Reshaping an antibody against a bacterial short-chain dehydrogenase

The starting design is an antibody Fv modelled against a bacterial short-chain dehydrogenase, with residues numbered sequentially along each chain. All structures, contacts and binding effects here come from computation, and none has been measured.

Target: MVLHNASICAVQPLWYEPIYNTTKAALMMFSKTLANEVVGDNIRVNTINPGLVLTPDWIKTAKQIAGEDGWQAHLQGVADEAGGMKRFATPAELANFFVFMCSDKASYSTGSTHFVDGGWLKTV

Starting design: VH: EVQLVESGPGLVKPSETLSLTCTVSRFSISGRVWTWIRQPPGKGLEWIGGIYSSGRTKYSSWAKSRVTISVDTSKNQFSLKLSSVTAADTAVYYCARLSFIPFSMFLFLDLWGQGTLVTVSS VL: DIQMTQSPSSLSASVGDRVTITCQSIKSLDDFRVGWYQQKPGKAPKLLIYENSSLKSGVPSRFSGSGSGTDFTLTISSLQPEDFATYYCAGVTKGGIWYTFGQGTKVEIK

Folding the sequences together gives this model.
Amino acid sequence: MVLHNASICAVQPLWYEPIYNTTKAALMMFSKTLANEVVGDNIRVNTINPGLVLTPDWIKTAKQIAGEDGWQAHLQGVADEAGGMKRFATPAELANFFVFMCSDKASYSTGSTHFVDGGWLKTV
Amino acid sequence: EVQLVESGPGLVKPSETLSLTCTVSRFSISGRVWTWIRQPPGKGLEWIGGIYSSGRTKYSSWAKSRVTISVDTSKNQFSLKLSSVTAADTAVYYCARLSFIPFSMFLFLDLWGQGTLVTVSS
Amino acid sequence: DIQMTQSPSSLSASVGDRVTITCQSIKSLDDFRVGWYQQKPGKAPKLLIYENSSLKSGVPSRFSGSGSGTDFTLTISSLQPEDFATYYCAGVTKGGIWYTFGQGTKVEIK
């Protein structure tokens, strides 16, 4: 039988969608409520809200809009408008944070929303 | 404040070409996506076509054989030409901007011109 | 491919009423999102809701959007006199500029 003393990590990634909409707000509140219900069972529940992540879909969309010669400048314009670090994160940057959040090195984090967005969101 | 203003003849004879210009103020036309929409009197909105920042155009299926959309970056304008008009082409014509809001990969019509009525009659 | 069926075509309601307008696409598409537009008489349309449910800045919180897949809804939780207008849904795919508007819903206030 599986032992019950194993830690379980549940991280809700909200990448590929705008950070603030009705669906995301509901998922964040659900995640918080679930974390409170299960903390006594050695289960951690957190949410990650990424910013602009340079995915294949972003590149394809930029090429569709600005062509093969203009897509990088187009995406830099998007990042400049977003503010903060004024760049897209790499997928690896987000993956590293996700892996850290599921590791024992993040054992004191539960019920939290973590914005990994290069500082573009100006509200808490 | 960014503004879009449609201009052109308000009256066009049947079989002739409807020609409109959208002038963009306080914002560069380069690097954005622009579109034309029309609304026949008392009826709904109808997408005509648009132009990507690359210069590639897309048209609705009904418009494809009769419509040309173009950009003049030196005048900060984009234009619509609709050939072989009939009374059914009588409508208010709007120009509009497509933008990422807020930074989604989906483009929405965030800025519209005031609209101009074009009447097709003898 | 993308066609939007909007209902009702018109409605009459009193100030304070909850109003619901629906929009339905023929097919469920993975990369499909809906915007909602308000048009007052003699004016150009303006964007209220983008990406199905996201409220555009400056739009009153009584407006909300919901739905996914094929069924989309605009709700006005407490109708105000200034909400007298025609409402349109429009669908778009990722990076696309081809738009399909619903036929519109005229909201009249008694």

Heavy-chain CDR-H3 supplies much of the hydrophobic contact. Its Phe100 rests on target Thr61, Ile65 and His74, Phe103 on Ala82 and Trp120, Met105 on Asp57 and Trp58, and Leu107 on Ile65. Heavy-chain Tyr52 also meets target Ile65, and heavy-chain Arg56 hydrogen-bonds to the backbone of target Gln64. Salt bridges join heavy-chain Arg32 to target Glu81 and light-chain Lys94 to target Asp57, while light-chain Glu51 lies against target Pro18. Each mutant is compared with the parent, the best design up to that point.

Q: What does heavy-chain M105P do?

A: It is predicted to diminish binding sharply. Met105 in CDR-H3 lies against target Asp57 and Trp58, whereas the proline mutant has no reliable placement. Proline shortens the side chain and restricts the backbone, which this version of the loop may not accommodate.

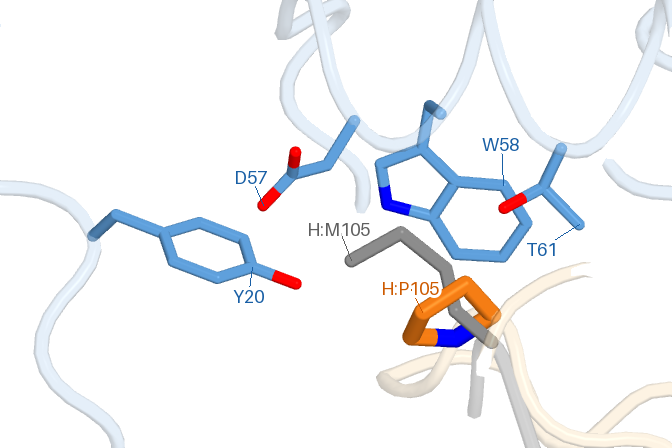
Heavy-chain M105P near target Asp57, Trp58 and Thr61, with the old side chain gray, the new one orange and the target's residues blue. Here and below, any dashes link polar atoms that lie close in one sampled model; the description keeps to bonds found in a majority of the models.

Q: How does heavy-chain R56S + light-chain K94S fare?

A: It is predicted to bind worse. In the parent, Arg56 in CDR-H2 bonds to the target Gln64 backbone and Lys94 in CDR-L3 pairs with target Asp57. The mutant's pose is uncertain. Short, neutral serines probably cannot replace these long, charged side chains, though either loss could be responsible.

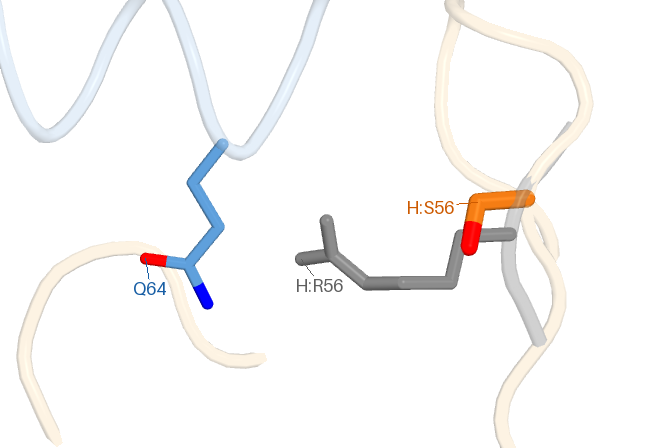
Heavy-chain R56S beside target Gln64.

Q: What happens with light-chain S53G?

A: This substitution is predicted to boost binding, and the mutant becomes the parent. Ser53 in CDR-L2 has no consistent contact, and glycine only grazes target Ile19. Elsewhere, heavy-chain Met105 gains contact with target Thr61. Glycine's flexibility may let the antibody settle differently, but the local contacts explain little.

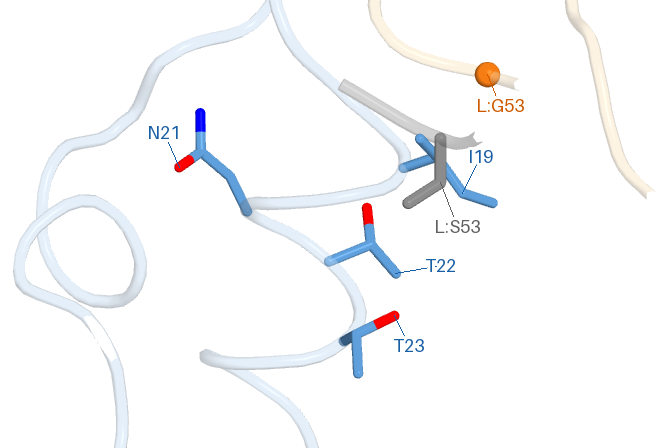
Light-chain S53G with target Ile19, Asn21, Thr22 and Thr23.

Q: What does heavy-chain M105P do in this parent?

A: It is predicted to be severely damaging. Methionine now covers target Asp57, Trp58 and Thr61, and with proline the model again finds no convincing pose. The light-chain glycine alone does not make this substitution acceptable.

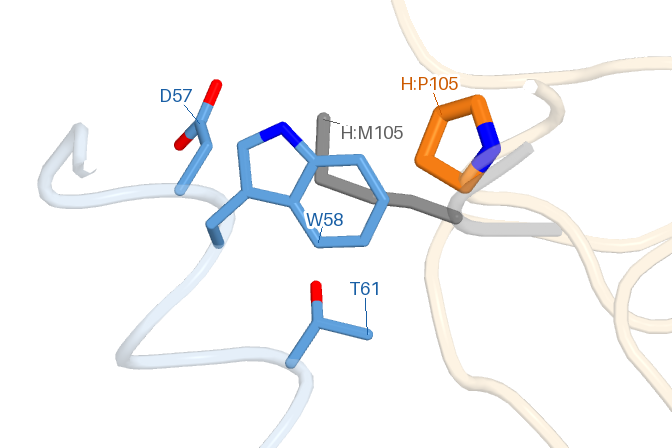
Heavy-chain M105P, laid onto the parent's pose, near target Asp57, Trp58 and Thr61.

Q: What is the effect of heavy-chain V33S + light-chain G96Y?

A: The mutant is predicted to bind much worse. Val33 in CDR-H1 only brushes target Ile65, as Gly96 in CDR-L3 does target Gln64, yet the mutant cannot be placed reliably. Tyrosine may crowd the target helix, or serine may give the heavy-chain loop less support than valine.

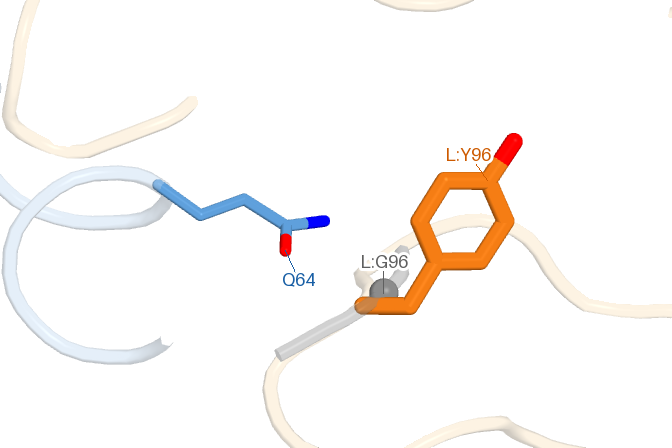
Light-chain G96Y, laid onto the parent's pose, beside target Gln64.

Q: How about heavy-chain S53V + light-chain G95L?

A: A steep drop in binding is predicted. Ser53 in CDR-H2 bonds to the target Ile65 backbone through both its side chain and its own backbone, and the backbone of Gly95 in CDR-L3 bonds to target Gln64. No dependable pose remains. Valine lacks the hydroxyl, and both new side chains may be too bulky for so close an approach.

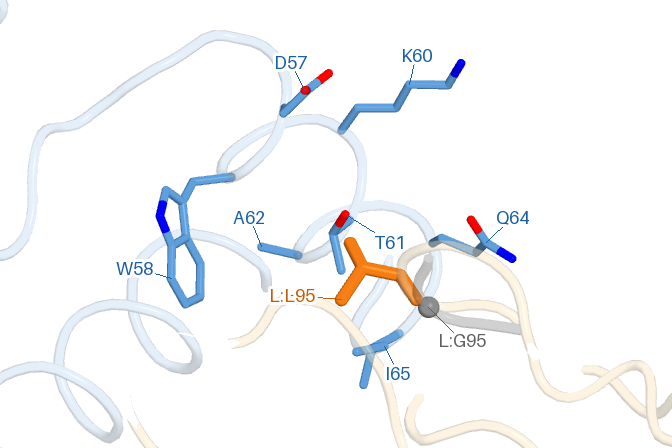
Light-chain G95L, laid onto the parent's pose, near target Thr61, Gln64 and Ile65.

Q: What comes of heavy-chain Y52H + F100P?

A: The pair is predicted to be advantageous and is carried forward. In this parent, Tyr52 in CDR-H2 bonds to target Gln64 and rests on Ile65. Histidine instead sits against target Ala66 and His74, hydrogen-bonding to the latter. Pro100 in CDR-H3 keeps the contacts that phenylalanine has by now with target Val78 and Glu81.

Heavy-chain Arg32 also gains packing and a hydrogen bond to the backbone at target Gly77, and heavy-chain Ser54 bonds to the target Ala66 backbone. The smaller rings may allow a closer fit, but neither substitution can be credited alone.

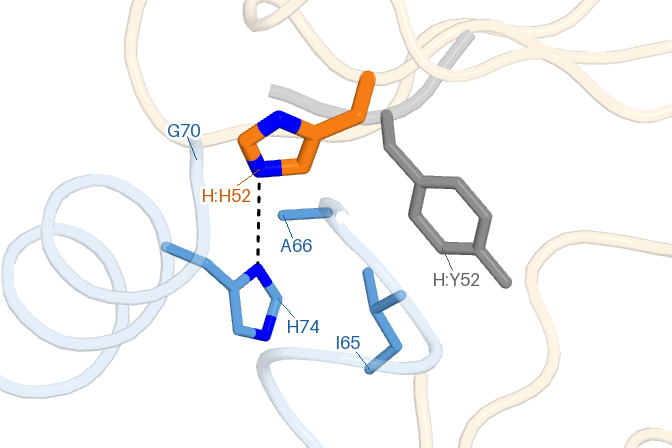
Heavy-chain Y52H, with the old binder laid onto the new pose, near target Ile65, Ala66, Gly70 and His74.

Q: How does heavy-chain S104Y + light-chain G96I compare?

A: It is predicted to diminish binding greatly. Ser104 in CDR-H3 skims target Trp58, and tyrosine adds only glancing contact with target Tyr16 and Glu17. Isoleucine loses the faint touch of Gly96 on target Ile65. Although heavy-chain Arg56 picks up target Gly67, the added bulk seems to find no useful surface.

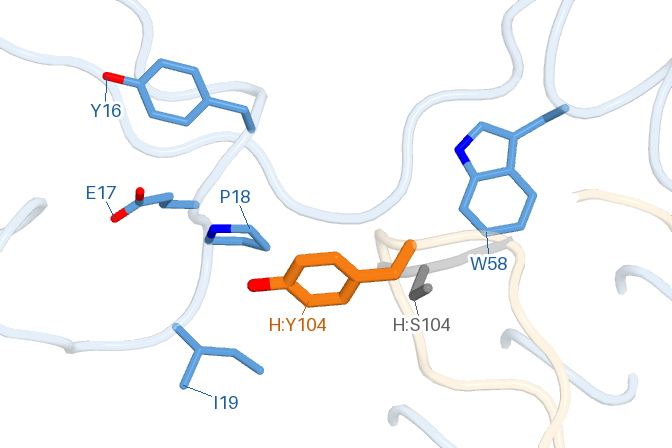
Heavy-chain S104Y with target Tyr16, Glu17 and Trp58.

Q: What does heavy-chain F103P change?

A: It is predicted to be tolerated, with no clear gain, so the parent stays. Phe103 in CDR-H3 now lies among target Tyr16, Gly51, Leu52 and Trp120, and proline keeps only Tyr16 and Trp120. Heavy-chain Pro102 gains target Val78, while heavy-chain His52 loses its bond to target His74. An aromatic ring appears unnecessary here.

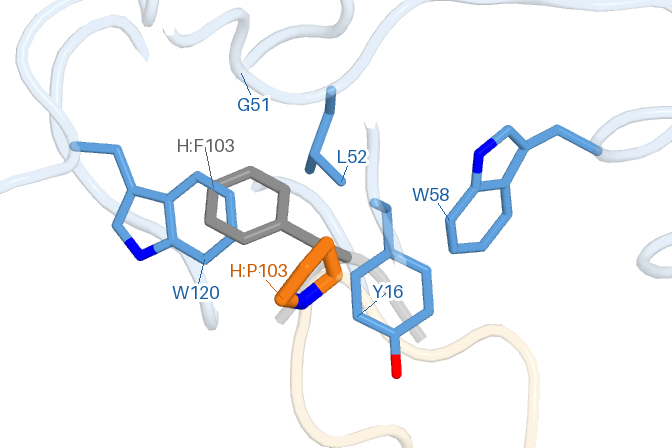
Heavy-chain F103P among target Tyr16, Gly51, Leu52 and Trp120.

Q: What follows from heavy-chain S54A + F103H + S104P?

A: This mutant is predicted to bind far worse. Ala54 cannot make serine's bond to target Ala66 and merely grazes Gly70. The more polar His103 holds none of phenylalanine's contacts, although Pro104 sits more firmly on target Trp58.

The antibody shifts. Heavy-chain Pro100 gains target His74 and heavy-chain Ile101 gains Val78 and Glu81, but heavy-chain Arg32, Met105 and Leu107 lose their packing on target Gly77, Trp58 and His74, respectively. The new contacts apparently do not repay those losses.

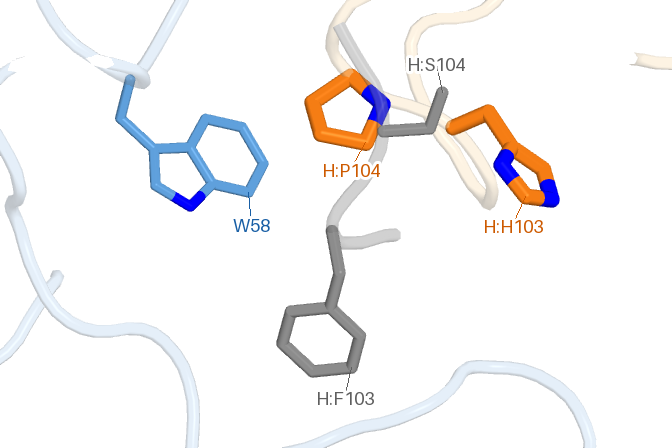
Heavy-chain F103H + S104P, with the old binder laid onto the new pose, beside target Trp58.

Q: And heavy-chain S54L + S104G?

A: These substitutions are predicted to be highly damaging. Leu54 trades the hydrogen bond to target Ala66 for packing on Gly70. Gly104 skims target Trp58 as serine does, and heavy-chain Phe103 gains target Glu81. The missing hydroxyl at 54 is a plausible cause, but glycine could also loosen CDR-H3.

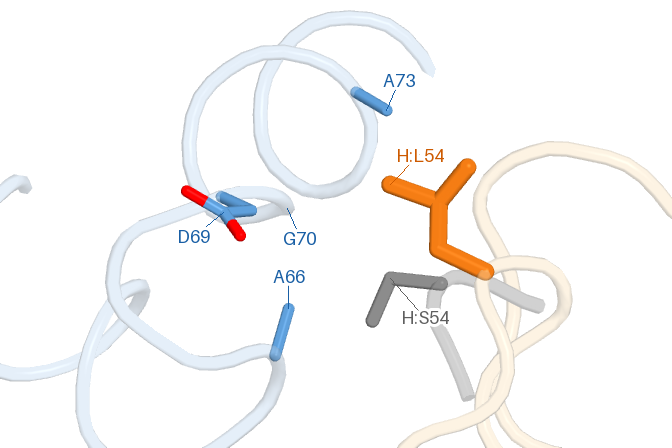
Heavy-chain S54L near target Ala66, Asp69, Gly70 and Ala73.

Q: How does heavy-chain S54D + P102E + light-chain I97L perform?

A: Much weaker binding is predicted. In the parent, Ser54 bonds to target Ala66, Pro102 in CDR-H3 rests on target Glu81 and Ala82, and Ile97 in CDR-L3 meets target Ile65. The mutant has no trustworthy pose. Aspartate normally cannot donate a hydrogen bond to a backbone carbonyl, and glutamate's reach might bring it too near Glu81, but no cause is isolated.

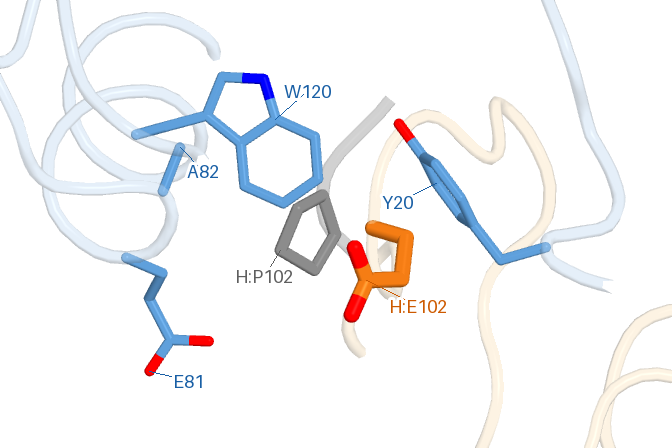
Heavy-chain P102E near target Glu81, Ala82 and Trp120.

Q: What results from heavy-chain R56Y + F103S?

A: Binding is predicted to stay about level, and the parent is retained. Tyr56 gives up arginine's bond to target Gln64 but spreads over Ile65, Ala66 and Gly67. Ser103 keeps only target Leu52 as a packing partner, while its backbone bonds to target Tyr16. Gains and losses may cancel.

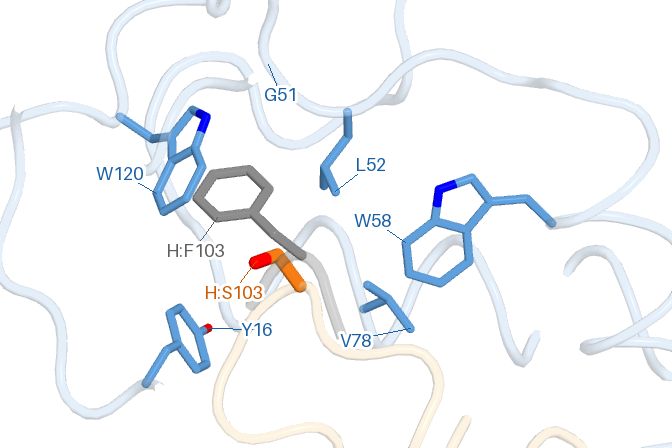
Heavy-chain F103S among target Tyr16, Gly51, Leu52 and Trp120.

Q: What about heavy-chain R56L + P102H + light-chain G95Y?

A: The combination is predicted to diminish binding heavily. In the parent, Arg56 engages target Gln64 and Ala66, Pro102 meets target Glu81 and Ala82, and Gly95 lies lightly along target Thr61, Gln64 and Ile65. The mutant's placement is unresolved. As with leucine earlier, a large residue at light-chain 95 may crowd the helix, though the other substitutions could contribute.

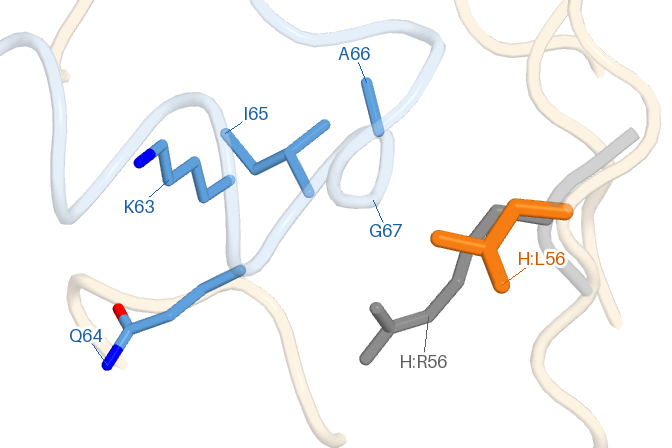
Heavy-chain R56L, laid onto the parent's pose, near target Gln64, Ile65, Ala66 and Gly67.

Q: What does heavy-chain P102D + F103L + M105P do?

A: It is predicted to bind better and becomes the parent. Asp102 lies against target Trp120, whereas proline meets Glu81 and Ala82. Leu103 keeps all of phenylalanine's partners, and Pro105 retains target Trp58 while giving up Asp57 and Thr61.

These contacts do not explain the gain. M105P alone is predicted to be damaging in earlier parents, so its effect seems to depend on its surroundings. Removing one proline while adding another may reshape CDR-H3, and the inherited Y52H + F100P could matter too.

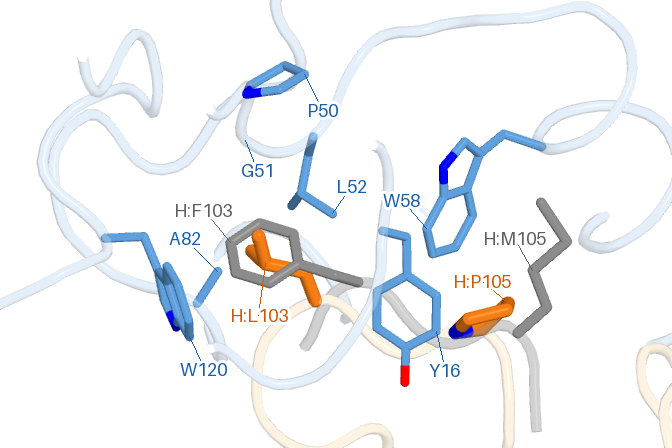
Heavy-chain F103L + M105P with target Tyr16, Leu52, Trp58 and Trp120.

This last mutant is the best overall, carrying light-chain S53G and heavy-chain Y52H + F100P + P102D + F103L + M105P. It is predicted to bind far better than the starting design, with moderate confidence in the modelled interface.

Final design: VH: EVQLVESGPGLVKPSETLSLTCTVSRFSISGRVWTWIRQPPGKGLEWIGGIHSSGRTKYSSWAKSRVTISVDTSKNQFSLKLSSVTAADTAVYYCARLSPIDLSPFLFLDLWGQGTLVTVSS VL: DIQMTQSPSSLSASVGDRVTITCQSIKSLDDFRVGWYQQKPGKAPKLLIYENGSLKSGVPSRFSGSGSGTDFTLTISSLQPEDFATYYCAGVTKGGIWYTFGQGTKVEIK

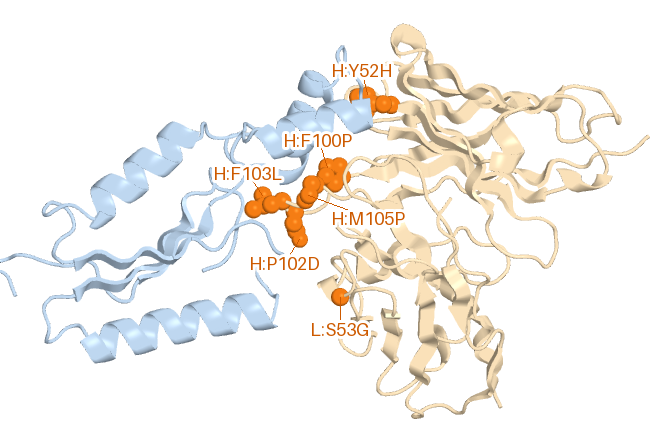
The final complex, with the target pale blue, the binder pale orange and side chains that differ from the start as orange spheres.

Q: What does this target want from a binder?

A: The predictions favor compact, mostly nonpolar side chains in CDR-H3: heavy-chain Pro100 on target Val78 and Glu81, Leu103 among Tyr16, Gly51, Leu52 and Trp120, and Leu107 on Ile65 and His74. Position 103 also accepts smaller residues. Target Trp58 is covered by heavy-chain 105, where proline is favored only alongside other changes, including Asp102 against target Trp120.

Around these, the models favor heavy-chain His52 against target His74, hydrogen-bond donors at heavy-chain Ser54 and Arg56 for the target backbone, and light-chain Ile97 on target Ile65. Positive charges at heavy-chain Arg32 and light-chain Lys94 complement target Glu81 and Asp57, and glycine is preferred to serine at light-chain 53.

The predictions argue against enlarging light-chain Gly95 or Gly96 and against replacing heavy-chain Ser53, Ser54 or Ser104, though all that evidence comes from combined substitutions. Further negative charge near target Glu81 also deserves caution, since heavy-chain Asp110 already lies close to it.